Mutations in a minibinder directed at a bacterial acetyltransferase

A binder at this site had to complement two different kinds of chemistry. The target, a bacterial acetyltransferase, presented a loop rich in arginine and lysine, whose charges are costly to bury without partners, beside a helical surface of aromatic, aliphatic and polar side chains. All binding outcomes and structures described here were computed, and none was measured.

Target sequence: MQVFIKEFNELSLDELYDILSLRNEVFIVEQNCAYEDCDGKDKFCYHVYYKEGKEIIAYARILKKGLSYEEVSIGRVIIKKPYRRKRLAFELMKNAIEFIQVSLKEDSIRLSSQVYAKGLYESLGFKEVSDEYLEDNIPHIEMIYNTKI

Starting binder, 70 residues: QDEKLNELKLMMDLFDLDDEEDIKIFVKSAKELGYDEDEVIDVVRDELEEGELTEEELERIIKLVKKYLN

Computed backbone of the complex, before any changes:
Amino acid sequence: MQVFIKEFNELSLDELYDILSLRNEVFIVEQNCAYEDCDGKDKFCYHVYYKEGKEIIAYARILKKGLSYEEVSIGRVIIKKPYRRKRLAFELMKNAIEFIQVSLKEDSIRLSSQVYAKGLYESLGFKEVSDEYLEDNIPHIEMIYNTKI
Amino acid sequence: QDEKLNELKLMMDLFDLDDEEDIKIFVKSAKELGYDEDEVIDVVRDELEEGELTEEELERIIKLVKKYLN
């Protein structure tokens, strides 16, 4: 299993297609949710993904400061179905956080989490900072990670 | 009802239930969301029985789930 972090312009056409295909498979088809997944932000993100051979099996995007929040953000966290229940979401997030801290030299990360995933982000050191709210009719909560605790 | 249990299934997908710390986090999260003990145990058993686990592995996981539900 190999880890990649690329800016949008560093992605090959095949990689971009595979990323968007995986997001469509999981967020729209599997979760049965009509959702505008391509939201215009992907061009301004770092794309974090794992490969097994040529297959992309896990993915997240890192949103630069000012794109969704004043802080750097992480979203679109996906583990492909056969690879779930193996701590890959935890490992993917740790790699993303490390990149933000070490390569981007940013101290704060803010994200919008589906409520069911709150426990995972808490285990990574995120803390909730909002009440629950609906985003595309799904319960969410804002969470923040700070390195300078 | 099926929609309620789908949330627990999604939560399970985030964790490695061979790992005791992940079981603890999963159970804590389920309790915070208002699931009762029977709901948690039933979903965990149903989802893992269809997998590749032996009966001994499944029983170990269920025992730990019960431990952290209390």

The target's basic loop ran from Arg84 to Arg87, and its helical surface from Val115 to Ser123. The binder met them mainly through its first two helices and the loop between them. All mutations were in the binder. Each variant was built on and compared with the template, the best design up to that point.

The first variant was p.Met11Trp + p.Leu14Tyr. In helix 1, Met11 had rested against target Tyr116, and Leu14 against Tyr116, Ala117 and Leu120. Predicted binding was reduced, and the complex could not be modelled reliably. Two bulky aromatic rings may have crowded this hydrophobic patch, although neither was tested alone.

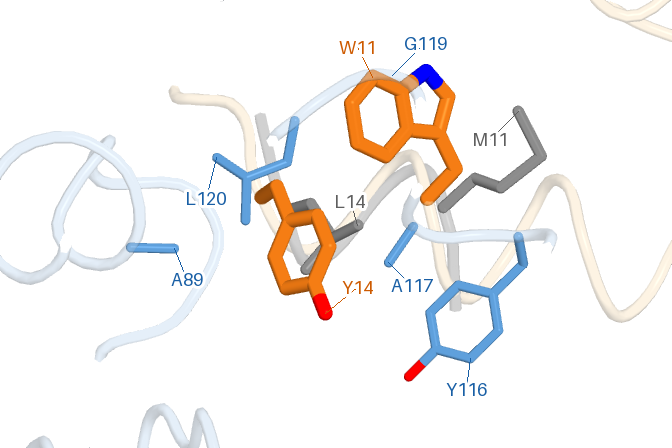
Binder p.Leu14Tyr + p.Met11Trp near target Tyr116, Ala117 and Leu120, with old side chains gray, new ones orange and target residues blue. Throughout, dashed lines are the polar contacts of just the one model drawn; some don't hold up in repeat predictions, and the text doesn't count them.

The mutation p.Asp19Asn altered a loop residue that had formed a salt bridge with target Arg87. It was predicted to improve binding and entered the template. Asn19 lay against Arg87 without the ion pair. Because binder Asp22 already paired with that arginine, a neutral amide may have preserved contact while easing repulsion within an acidic stretch.

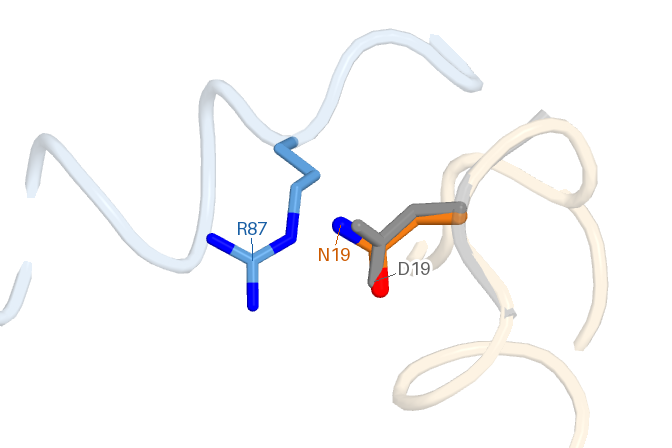
Binder p.Asp19Asn beside target Arg87.

In p.Met11Leu + p.Ile25Val, the residues replaced had contacted target Tyr116 and, from helix 2, Gly119 and Ser123, respectively. Predicted affinity increased, and both mutations were retained. Leu11 only grazed Tyr116, while Val25 kept its predecessor's partners. Elsewhere, binder Lys28 gained a salt bridge with Glu122 and binder Leu33 reached Tyr116, suggesting that the more compact pair let helix 2 settle closer.

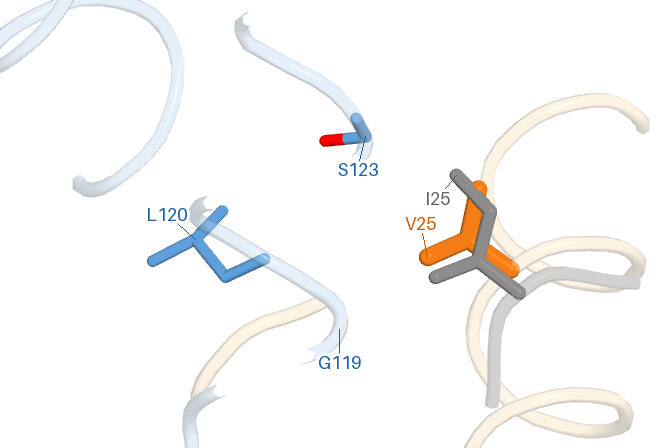
Binder p.Ile25Val near target Gly119, Leu120 and Ser123.

Next, p.Leu11Ile + p.Ile62Ala changed the light contact with target Tyr116 and a helix 4 residue with no persistent target partner. Predicted affinity fell. Ile11 met Tyr116 more fully, but binder Glu7 and Leu33 lost that ring, and the Lys28 bridge to target Glu122 disappeared. Either branching at position 11 or poorer internal packing around Ala62 could have shifted the helices.

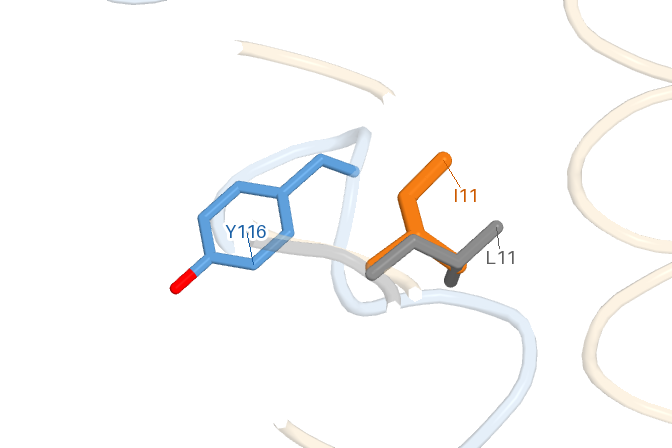
Binder p.Leu11Ile beside target Tyr116.

The variant p.Leu10Val + p.Asp22Asn + p.Leu33Ile replaced two leucines touching target Tyr116 and an aspartate paired with Arg87. Predicted binding was greatly reduced, with no dependable placement of the binder. Removing the charge and introducing beta-branched residues, which suit helices less well, may have weakened both halves of the interface.

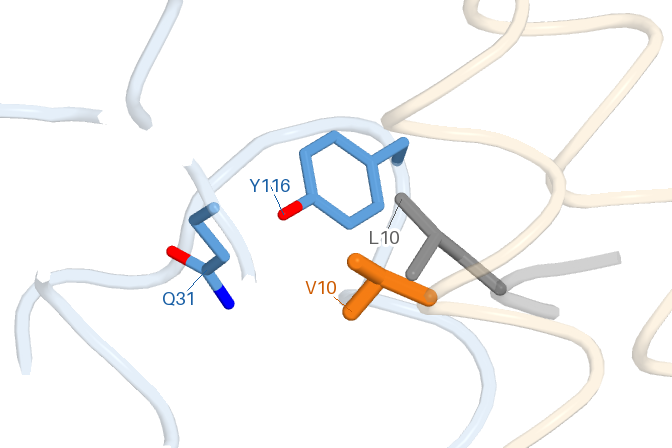
Binder p.Leu10Val near target Gln31 and Tyr116.

Before p.Glu32Trp + p.Glu47Asp, Glu32 in helix 2 had bridged to target Lys118 while lying near the like-charged Glu122, and Glu47 in helix 3 had bridged to Arg85. The pair was predicted to be deleterious. Trp32 lay against Val115 and Lys118, and Asp47 kept the Arg85 bridge, but binder Lys28 lost Glu122. New nonpolar contact apparently did not repay the lost ion pairs.

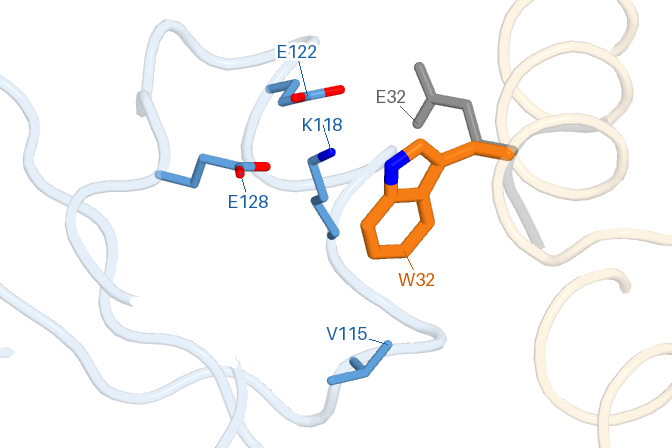
Binder p.Glu32Trp near target Val115, Lys118 and Glu122.

The combination p.Lys9Glu + p.Phe15Tyr + p.Asp22Glu involved a helix 1 lysine that brushed target Arg85, a loop phenylalanine against Leu120, and the acidic partner of Arg87. Predicted affinity fell sharply, and no trustworthy complex emerged. The charge reversal, a hydroxyl in a nonpolar contact, or the longer acid could each have been responsible.

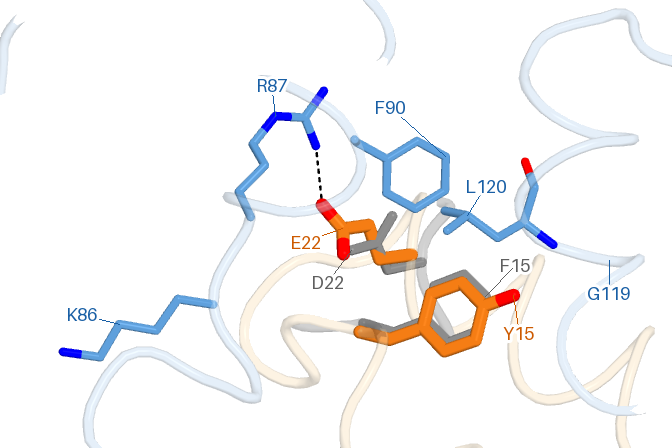
Binder p.Phe15Tyr + p.Asp22Glu near target Arg87 and Leu120.

The variant p.Asp13Glu + p.Leu14Val + p.Asp16Gln centered on the end of helix 1. Asp13 had formed salt bridges with target Arg84 and Arg85 and a backbone-to-backbone hydrogen bond with Arg85. Leu14 had occupied the hydrophobic patch, and Asp16 had adjoined Lys86 and Arg87. The set was predicted to impair binding severely, leaving the bound arrangement uncertain. Side-chain length may matter where the two backbones approach so closely.

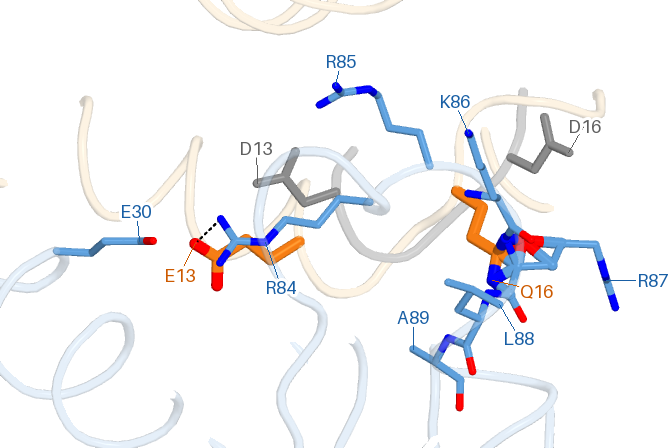
Binder p.Asp16Gln + p.Asp13Glu along target Arg84, Arg85, Lys86 and Arg87.

In p.Glu7Thr + p.Leu10Met + p.Ile62Val, the first two residues had contacted target Tyr116, and the third lay outside the interface. Predicted binding was improved, and this variant became the template. Thr7 made only marginal contact with Tyr116, Met10 stayed against it, and binder Glu47 added close contact with Arg85. Flexible methionine may have fitted the ring well, but its contribution was not isolated.

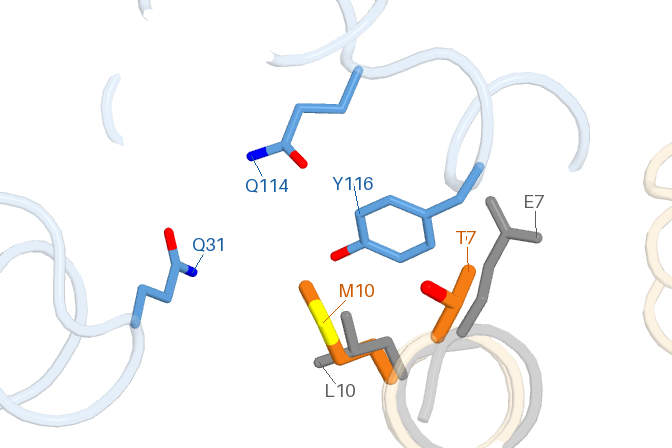
Binder p.Leu10Met + p.Glu7Thr near target Gln114 and Tyr116.

The pair p.Met12Leu + p.Glu21His replaced a helix 1 methionine alongside target Arg85 and a helix 2 glutamate without a lasting partner. Predicted affinity decreased. Leu12 still met Arg85, His21 skimmed Ser123 and binder Thr7 drew nearer Tyr116, but Glu47 lost its added contact with Arg85. A branched residue may have accommodated the arginine less well.

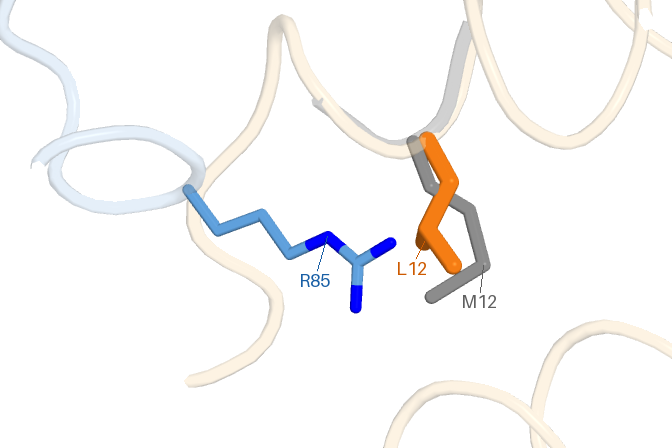
Binder p.Met12Leu beside target Arg85.

The loop mutations p.Phe15Ile + p.Asp16Tyr changed the ring against target Leu120 and the acid that now adjoined Arg85, Lys86 and Arg87. They were predicted to be strongly deleterious, and the binder could not be positioned with confidence. Isoleucine may have covered Leu120 poorly, while tyrosine put bulk in place of a charge suited to the basic loop.

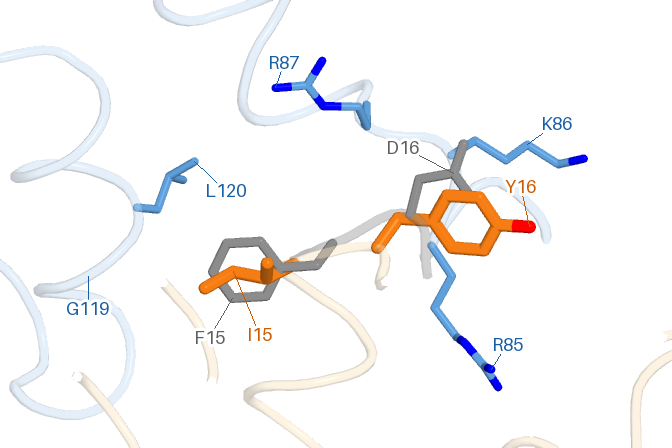
Binder p.Asp16Tyr + p.Phe15Ile near target Arg85, Lys86, Arg87 and Leu120.

With p.Asp13Ile + p.Phe15Met, the partners of target Arg84 and Arg85 and of Leu120 were exchanged together. Predicted affinity dropped steeply, and no reliable binding mode was found. Isoleucine could not form the aspartate's salt bridges, a plausible cause, though loss of the aromatic ring may also have mattered.

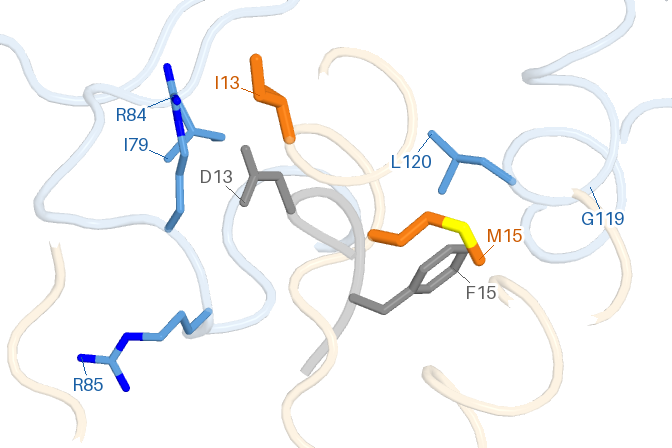
Binder p.Asp13Ile + p.Phe15Met near target Arg84, Arg85 and Leu120.

The variant p.Met12Gln + p.Asp13Glu + p.Asp16Glu altered three residues that had lined the target's basic loop, all touching Arg85. Predicted binding was much reduced, and the modelled complex was unreliable. Both acidic charges had been conserved, suggesting that charge alone was insufficient and that aspartate geometry, the nonpolar methionine, or both mattered.

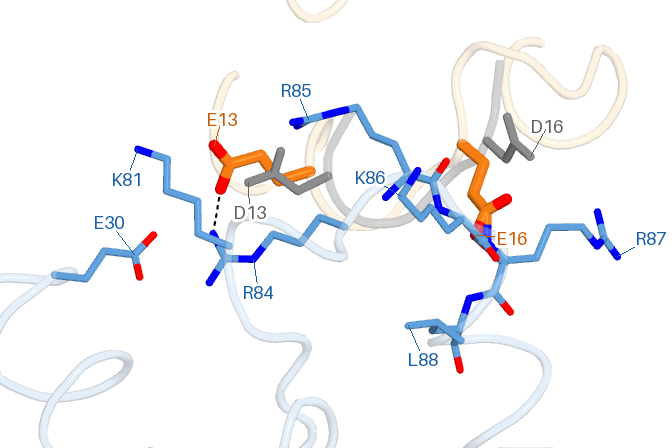
Binder p.Asp13Glu + p.Asp16Glu along target Arg84, Arg85, Lys86 and Arg87.

In p.Lys9Met + p.Met10Ile, the outgoing residues had made glancing contact with target Arg85 and fuller contact with Tyr116, respectively. A large decrease in affinity was predicted, without a well-defined complex. As with the earlier valine, a beta-branched residue at position 10 may have fitted poorly, but removal of the lysine was an equally possible cause.

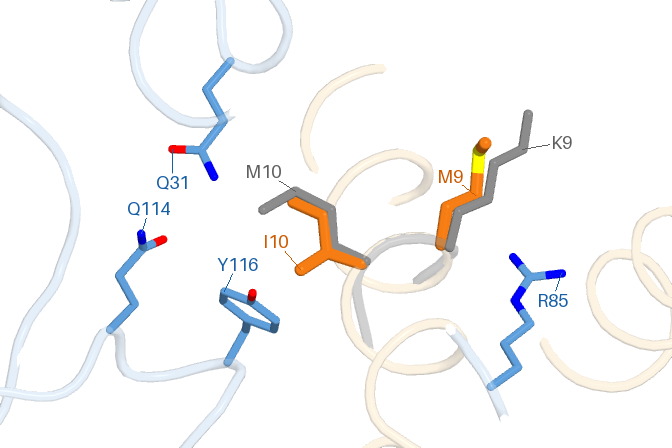
Binder p.Met10Ile + p.Lys9Met near target Arg85 and Tyr116, with the variant superimposed on the earlier design's pose.

The combination p.Lys9Tyr + p.Asp13Glu + p.Glu32Lys replaced the lysine near target Arg85, the aspartate bridging Arg84 and Arg85, and the glutamate bridging Lys118. It was predicted to impair binding greatly, and the binder's placement was unresolved. Lys32 might have complemented target Glu122 but repelled Lys118, and both other positions had already featured in large predicted losses.

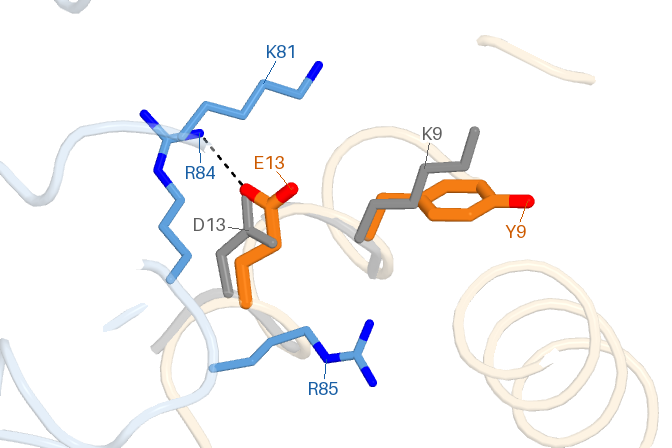
Binder p.Asp13Glu + p.Lys9Tyr near target Arg84 and Arg85.

The variant p.Gln1Ser + p.Asp18Arg + p.Gly51Asp changed three loop residues, none in consistent contact with the target. Predicted affinity rose, and all three joined the template. Ser1 and Arg18 remained clear of the target, while Asp51 just reached Arg85. These contacts did little to explain the gain, which may have reflected charge balance within the acidic binder.

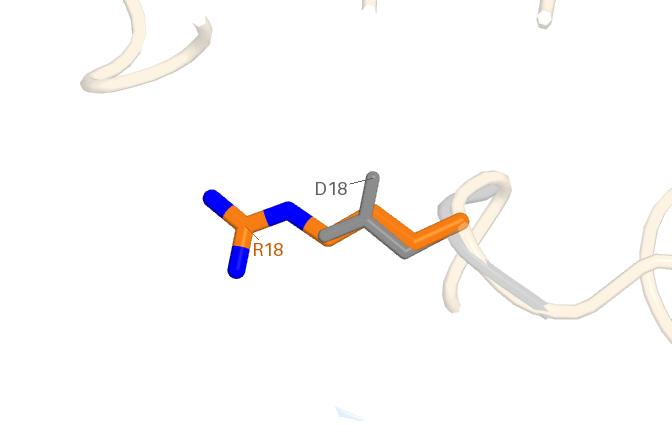
Binder p.Asp18Arg, with no target residue close enough to be drawn.

The single mutation p.Lys9Asp reversed the charge of the residue that had lightly touched target Arg85. It was predicted to be strongly deleterious. Asp9 formed a salt bridge with Arg85, yet binder Met12 lost its contact with that arginine. Since glutamate, methionine and tyrosine here had also accompanied large predicted losses, Lys9 may have helped to organize the binder's acidic surface around Arg85.

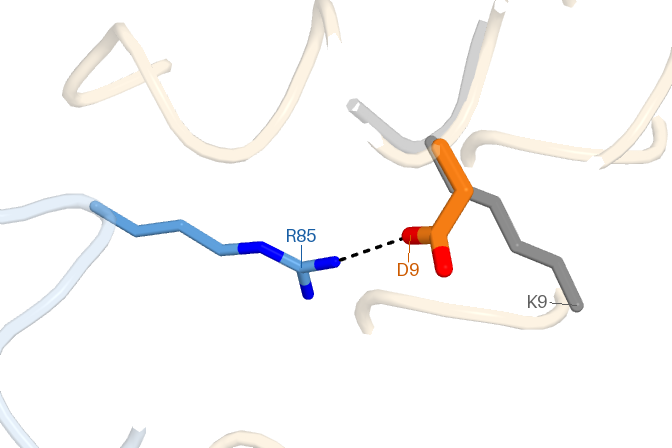
Binder p.Lys9Asp beside target Arg85.

In p.Asp16Leu + p.Asn19Ser, the original loop residues had contacted target Arg85 through Arg87 and Arg87 alone, respectively. Predicted affinity decreased greatly. Leu16 only brushed Arg85 and Arg87, and Ser19 made no stable contact. Binder Asp51 gained a bridge to Arg85, but Asp13 lost its own, and Met12 and Glu47 no longer nestled against that arginine. The changes appeared to loosen the fit along the basic loop.

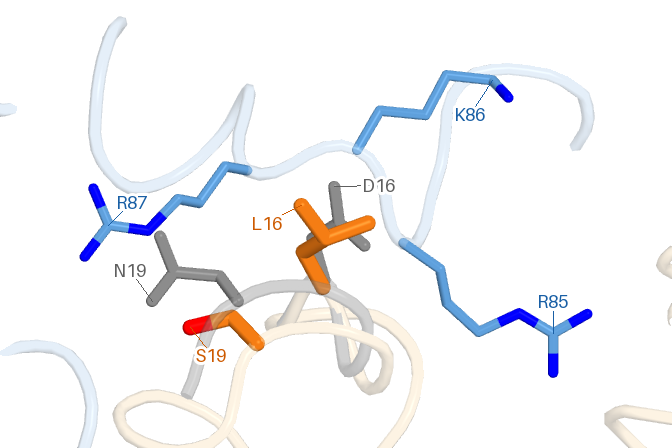
Binder p.Asp16Leu + p.Asn19Ser near target Arg85, Lys86 and Arg87.

The best design overall carried p.Gln1Ser + p.Glu7Thr + p.Leu10Met + p.Met11Leu + p.Asp18Arg + p.Asp19Asn + p.Ile25Val + p.Gly51Asp + p.Ile62Val. Its predicted binding was greatly improved over the starting design, and its interface was modelled with confidence.

Final sequence: SDEKLNTLKMLMDLFDLRNEEDIKVFVKSAKELGYDEDEVIDVVRDELEEDELTEEELERIVKLVKKYLN

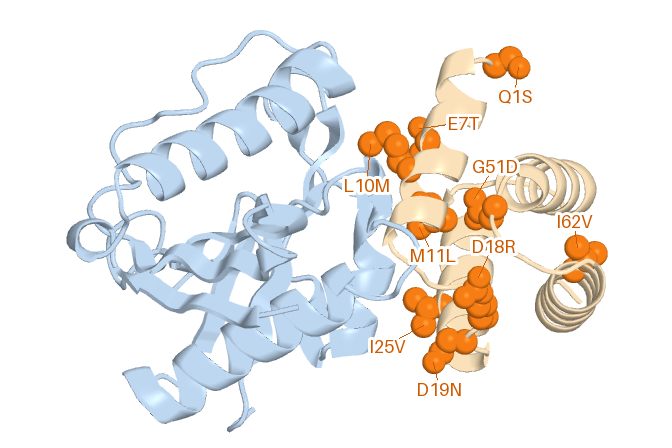
The whole final complex, with the target pale blue, the binder pale orange and side chains that differ from the start as orange spheres.

At the target's basic loop, the predictions favored precisely placed acids: binder Asp13 against Arg84 and Arg85, Asp16 along Arg85 to Arg87, Asp22 against Arg87 and Glu47 against Arg85, supported by Met12. On the helical surface, they favored nonpolar side chains, with binder Met10, Leu11, Leu14 and Leu33 around Tyr116, Leu14 and Phe15 against Leu120, and a small Val25 over Gly119 and Ser123. Binder Lys28 and Glu32 complemented target Glu122 and Lys118. Most of these preferences came from combined mutations or retained contacts. Only neutral asparagine over aspartate at position 19 and lysine over aspartate at position 9 were isolated.

The predictions disfavored replacing binder Lys9, Asp13, Phe15 or Asp16, even lengthening the aspartates to glutamate, as well as variants with beta-branching at position 10 or large aromatics at positions 11 and 14. Overall, they favored preserving the fit around target Arg85 and Tyr116 over adding a salt bridge or hydrophobic contact that displaced existing ones.